The target is an actinomycete sulfurtransferase of the TusA family. Its site combines a helical surface, bearing both nonpolar and charged side chains, with neighboring loops, one of which supplies a tryptophan.

Target sequence: MTSNDDGSLLVDGGDLGCARLLVLLRNVARGLHDGAVVHLLTTDPVAPIDLPAWCRMTGHSYLGPVARHDRPCYGIAVSARATPTRSDSVWRVASTSPADEEGVAS

Starting design, a 71-residue minibinder: SKSLLEITKEVLSGISKLAKKKRASKDKIEYLLFIGKHEILNKYSLSKKEIRIVKKEFRKVYEKLIKEINN

Folding the sequences together gives this model.
């Protein structure tokens, strides 16, 4: 994990894909301030589907492809208000149901 | 019994039909494909080769649906 000249953070996802790539991204985002920009390198062919969907679901901002080299790279702006994902399913958001109140009311 | 490819194509067909019926936006299409793909990958114990097949099919349908929106 390295900083770019423009203040963005370069994260090499390598050949990680699917949920493992999103776990990496979530963990990196957790350590960053609101508005921090991540440039994620990944060869996963479905990243252009997954990243905008994941960002929209969580509240992060997908910035689209970043042209840097031959390797595919994607920008994400971190939101401090992003909804946490489930620990066992990084592709789903954690329920915000008021389980204590809901359990009493049912 | 259904092969992985048949299962994948059935899921993708359902997503395509729903997207067309509801005139889904690009955002909705991305969400449906994202969820549908992860549900397949978590439901079955797939080899690396099988995962690549699923991803290839999802990427094909994504490009087709996005092309239909962008005309």
């Amino acid at each position: 994990m390295t900083s770019n000249d423009d203040g963005s953070l370069l994260v090499d996802g390598g050949d990680l894909g699917c949920a493992r790539l999103l776990v990496l991204l979530r963990n990196v985002a957790r350590g960053l301030h609101d508005g921090a920009v991540v440039h994620l390198l990944t060869t996963d062919p479905v990243a252009p589907i997954d990243l905008p969907a994941w960002c929209r679901m969580t509240g992060h901002s997908y910035l689209g492809p970043v042209a840097r080299h031959d390797r595919p790279c994607y920008g994400i702006a971190v939101s401090a208000r992003a909804t946490p994902t489930r620990s066992d399913s990084v592709w789903r958001v954690a329920s915000t149901s008021p389980a204590d109140e809901e359990g009493v009311a049912s | 019994s259904k092969s992985l490819l048949e299962i994948t194509k059935e899921v993708l067909s359902g997503i395509s039909k729903l997207a067309k019926k509801k005139r889904a936006s690009k955002d909705k299409i991305e969400y449906l494909l994202f969820i549908g793909k992860h549900e397949i990958l978590n439901k079955y114990s797939l080899s690396k080769k099988e995962i690549r097949i699923v991803k290839k099919e999802f990427r094909k349908v994504y490009e087709k649906l996005i092309k239909e929106i962008n005309n």

The binder's second helix lies across target D50, A53, R56 and W91, and its third helix meets the target loop from D44 to V46. All structures, and all judgments of whether a mutation helps, harms or leaves binding alone, are computed rather than measured.

The first mutant carries D to N at position 27 and F to D at position 34, and is expected to be a far weaker binder than the start. Both positions lie in the second helix, where D27 forms a salt bridge with target R56 and F34 nestles among target L22, D50, A53, W54, M57 and W91. The mutant cannot be placed reliably on the target. Burying a carboxylate in that largely nonpolar pocket is probably costly, though the two effects are not separated.

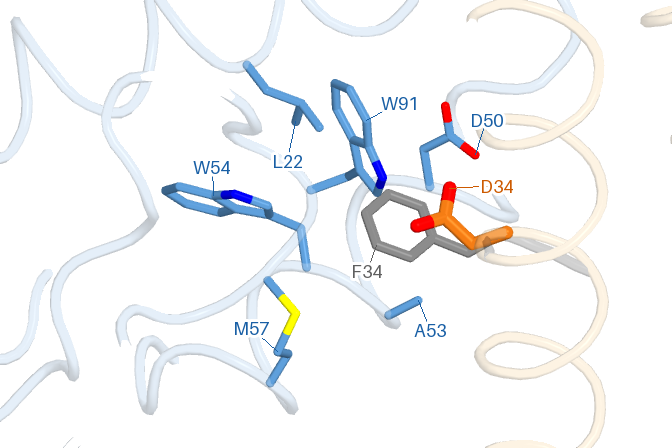
F to D at position 34, laid onto the earlier pose, with the old side chain gray, the new one orange, and target L22, D50, A53, W54, M57 and W91 blue. In every panel, a dashed line is a polar contact in that particular model; some don't hold up in repeat predictions, and the text doesn't count them.

I to F at position 35, also in the second helix, gives a much weaker predicted binder. The original I35 only grazes target W91, and no dependable complex emerges with the larger ring. The contacts do not explain the loss.

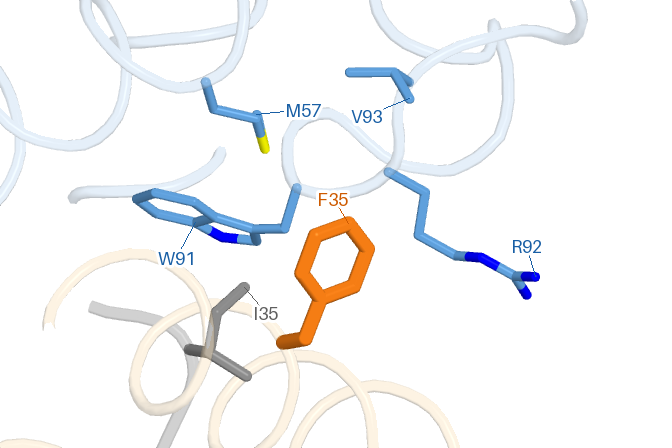
I to F at position 35, with target M57, W91, R92 and V93.

With K to Q at position 28, the design is again expected to be a far weaker binder. K28, early in the second helix, has no lasting contact with the target, yet the mutant's placement becomes uncertain. No lost interaction accounts for this.

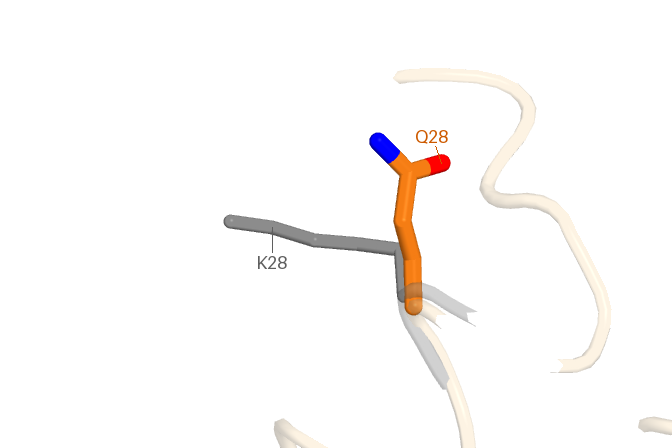
K to Q at position 28 on the earlier pose, with no target residue near enough to draw.

Pairing E to Y at position 30 with K to G at position 37 is expected to make a much weaker binder. In the start, E30 rests on target P52 and pairs with target R56, while K37 lies against target V46 and pairs with target D50. The mutant gives up both charges and has no well-defined binding mode. Glycine may also destabilize the second helix.

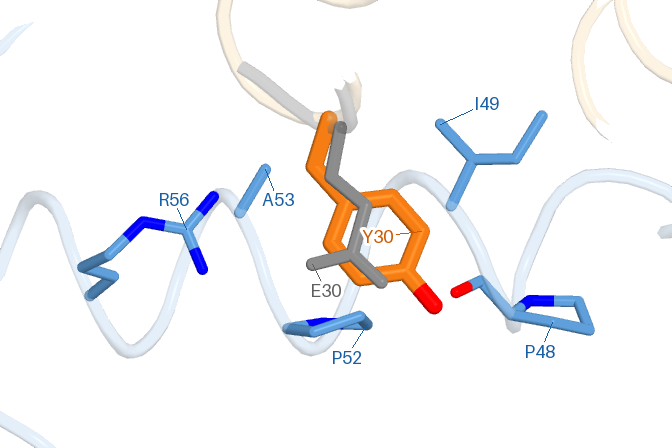
E to Y at position 30 on the earlier pose, near target I49, P52 and R56.

Y to R at position 31, together with F to E at position 34, yields a far weaker predicted binder. Binder Y31 makes only glancing contact with target A53, whereas F34 fills the pocket. No trustworthy complex is obtained, but the charges suggest two problems: glutamate would sit near target D50, and arginine near target R56.

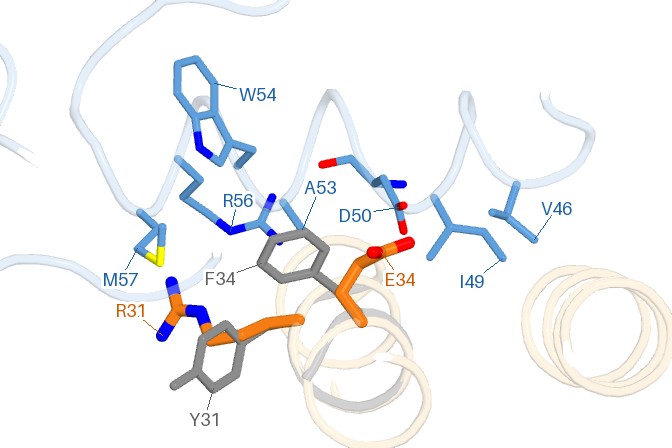
F to E at position 34 and Y to R at position 31 on the earlier pose, near target D50, A53, W54 and R56.

The mutant combining I to W at position 35, H to Y at position 38 and N to I at position 42 is expected to be a much weaker binder. All three original residues face target W91, with H38 and N42 pressed against it. Enlarging several neighbors of one tryptophan could crowd it, although the modelled arrangement is too uncertain to show this.

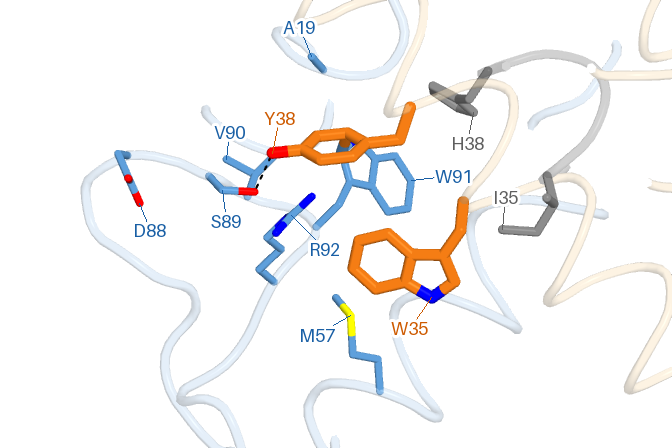
H to Y at position 38 and I to W at position 35, near target A19, M57 and W91.

Y to D at position 31 is expected to give a stronger binder, and this mutant replaces the start as the running best. Where tyrosine only brushed target A53, aspartate forms a salt bridge with target R56, joining binder D27 and E30 around that arginine. The gain belongs to this single mutation and plausibly comes from exchanging a little-used ring for a complementary charge.

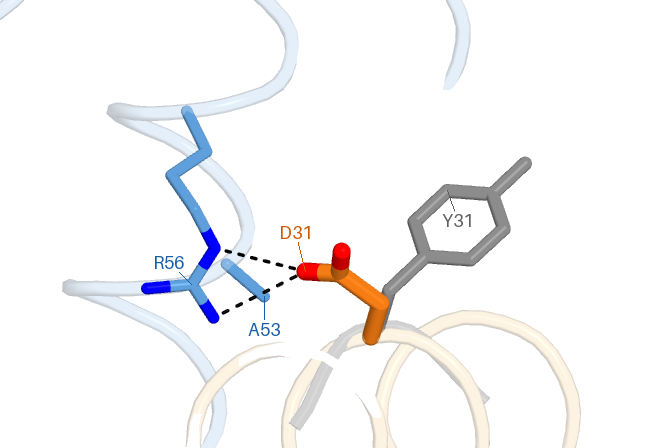
Y to D at position 31, with target A53 and R56.

On this background, K to R at position 55 produces a far weaker predicted binder. K55, in the third helix, lies along target C18, P45 and V46 and forms a salt bridge with target D44. Arginine keeps the charge, yet the binder no longer settles convincingly on the target. The loop may need the slimmer shape of lysine as well.

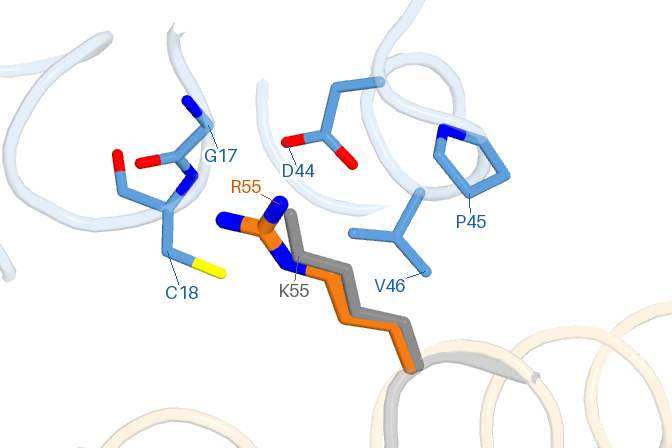
K to R at position 55 on the earlier pose, near target C18, D44, P45 and V46.

Changing E to I at position 30 and F to I at position 58 is expected to make a weaker binder. I30 contacts target I49 and P52 but cannot keep the salt bridge to target R56. In the third helix, position 58 trades a faint contact with target I49 for packing against target V46, and elsewhere binder H38 and L41 both lose target C18. The new nonpolar contacts apparently do not repay these losses.

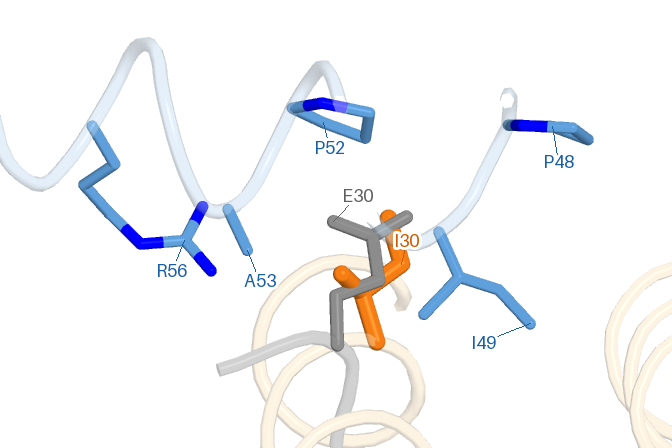
E to I at position 30, near target I49, P52 and R56.

L to V at position 33, K to I at position 55 and R to E at position 59 together give a much weaker predicted binder. Shortening L33 removes its contact with target I49. The salt bridge from K55 to target D44 and the hydrogen bond from R59 to the target P45 backbone also disappear, leaving I55 and E59 just skimming target V46. The binder shifts, its K37 leaving target V46 and its E39 gaining a hydrogen bond to target W91, which seems poor compensation.

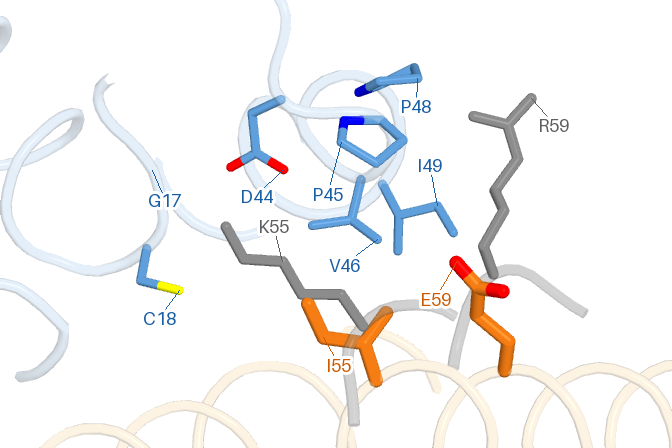
K to I at position 55 and R to E at position 59, near target D44, P45 and V46.

With F to M at position 34 and N to V at position 42, predicted binding is about unchanged, and neither mutation is kept. M34 retains contact with target D50, A53, W54 and W91, though not L22 or M57, and V42 meets target W91 as asparagine did. A flexible nonpolar side chain thus appears able to stand in for the ring, at least in this pairing.

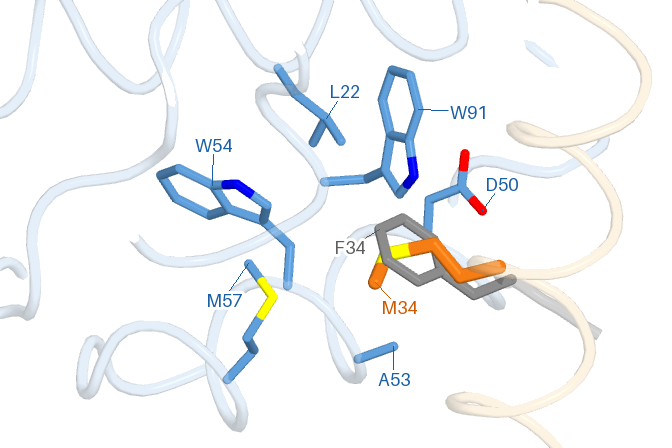
F to M at position 34, with target L22, D50, A53, W54, M57 and W91.

The mutant with E to Q at position 30, I to F at position 35 and N to E at position 42 is expected to be a stronger binder and becomes the running best. Q30 stays on target P52 and replaces the salt bridge to target R56 with a hydrogen bond. F35 now lies against target M57 and W91, E42 keeps contact with that tryptophan, and binder H38 loses target C18. The added aromatic packing may help, but F35 alone was strongly unfavorable in the start, so its value seems to depend on D31 or the accompanying mutations.

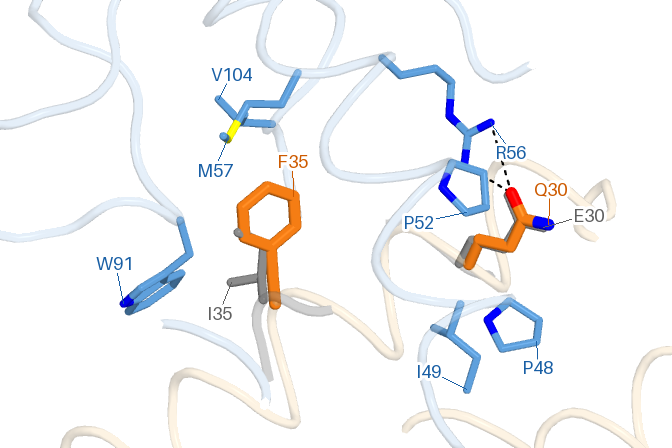
E to Q at position 30 and I to F at position 35, near target P52, R56, M57 and W91.

Introducing D to K at position 27, L to F at position 33 and H to I at position 38 leads to a weaker predicted binder. K27 preserves the packing and backbone hydrogen bond with target R56, but puts a like charge in place of the salt bridge. F33 still meets target I49, and I38 target W91. Elsewhere, binder F35 loses target W91 and binder L41 loses target C18, so repulsion, disturbed packing or both could be responsible.

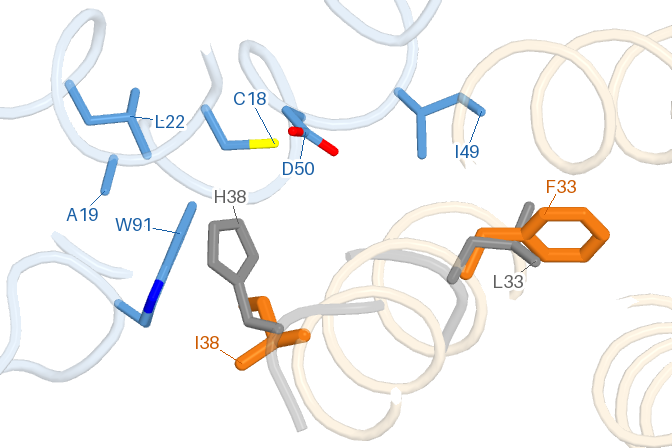
H to I at position 38 and L to F at position 33, near target C18, I49 and W91.

Q to E at position 30 with R to M at position 59 is expected to make a stronger binder, and both mutations pass into the running best. Restoring glutamate recovers the salt bridge with target R56. Methionine gives up the hydrogen bond to the target P45 backbone but spreads over target P45, V46 and I49, a nonpolar patch that should suit it. Binder K55 loses some packing against target D44 while keeping their salt bridge. Either mutation, or both, may supply the gain.

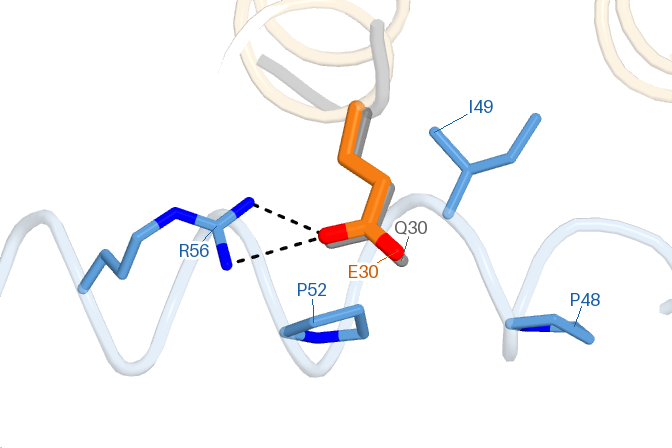
Q to E at position 30, with target P48, I49, P52 and R56.

D to E at position 27 leaves expected binding about the same, so D27 stays. The longer side chain keeps the packing and backbone hydrogen bond with target R56 but not the salt bridge. That bridge may be dispensable while binder E30 and D31 engage the same arginine.

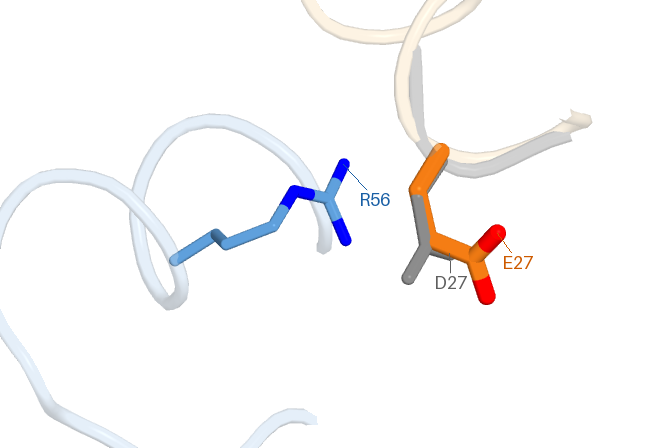
D to E at position 27, with target R56.

M to Y at position 59 gives a comparable predicted binder and is not carried forward. Tyrosine touches target P45, V46 and I49 more lightly than methionine does, and binder K55 loses its contact with target P45. The lack of a clear penalty suggests that close packing at position 59 is not essential.

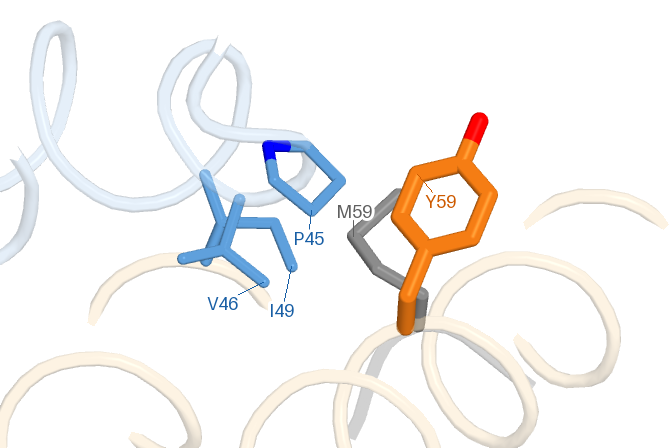
M to Y at position 59, with target P45, V46 and I49.

After K to F at position 55, the design is expected to be a far weaker binder. Phenylalanine covers target C18, P45 and V46 as lysine did, but offers target D44 no charged partner. Taken with the arginine mutant, this suggests that the position needs both a positive charge and the geometry of lysine.

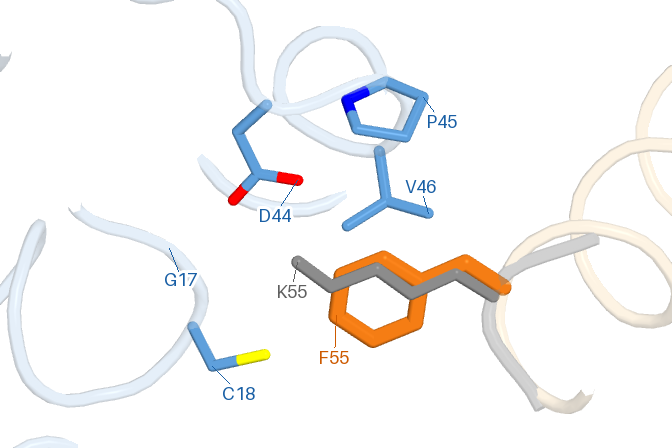
K to F at position 55, near target C18, D44, P45 and V46.

Combining D to N at position 27, F to N at position 35 and M to I at position 59 makes a much weaker predicted binder. The mutations remove a charge facing target R56, take the ring away from target M57 and W91, and put a branched side chain where methionine covered target P45, V46 and I49. With no reliable model of the complex, the loss cannot be assigned to any one of them.

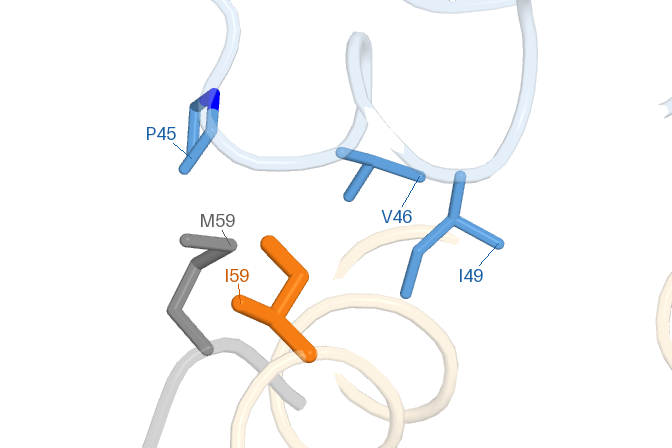
M to I at position 59, with target P45, V46 and I49.

The best design overall is the mutant that restores E30 and introduces M59. It differs from the start by Y to D at position 31, I to F at position 35, N to E at position 42 and R to M at position 59. Its interface is modelled with confidence, and it is expected to be a far stronger binder than the start.

Final sequence: SKSLLEITKEVLSGISKLAKKKRASKDKIEDLLFFGKHEILEKYSLSKKEIRIVKKEFMKVYEKLIKEINN

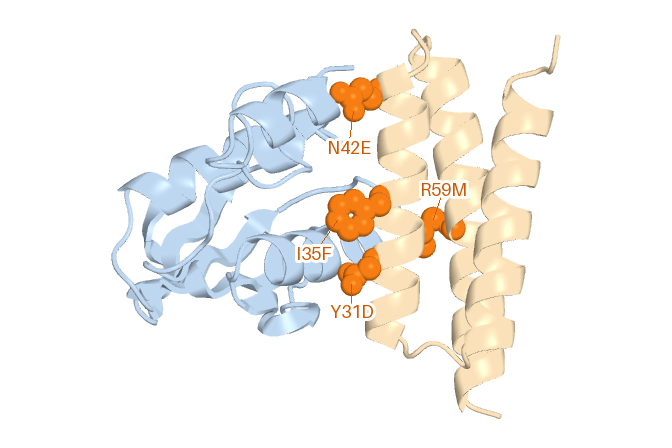
The whole final complex, with the target pale blue, the binder pale orange and side chains that differ from the start as orange spheres.

The predictions favor a binder that presents acidic side chains to target R56 from positions 27, 30 and 31, with the clearest evidence for D31. They favor a large nonpolar residue at position 34, phenylalanine or possibly methionine, in the pocket beside target W54, and specifically lysine at position 55 opposite target D44. The preferred design also keeps K37 paired with target D50, L33 and Y62 on target I49, and L41 on target C18. Its F35, H38, E39 and E42 surround target W91, although F35 is favored only in combination, and either methionine or tyrosine serves at position 59. The predictions disfavor replacing K55, even with arginine, and changing K28 to glutamine despite its lack of steady contacts. On the less direct evidence of combined mutations, they also disfavor acids at position 34, positive charges facing target R56, glycine at position 37 and several simultaneous enlargements around target W91.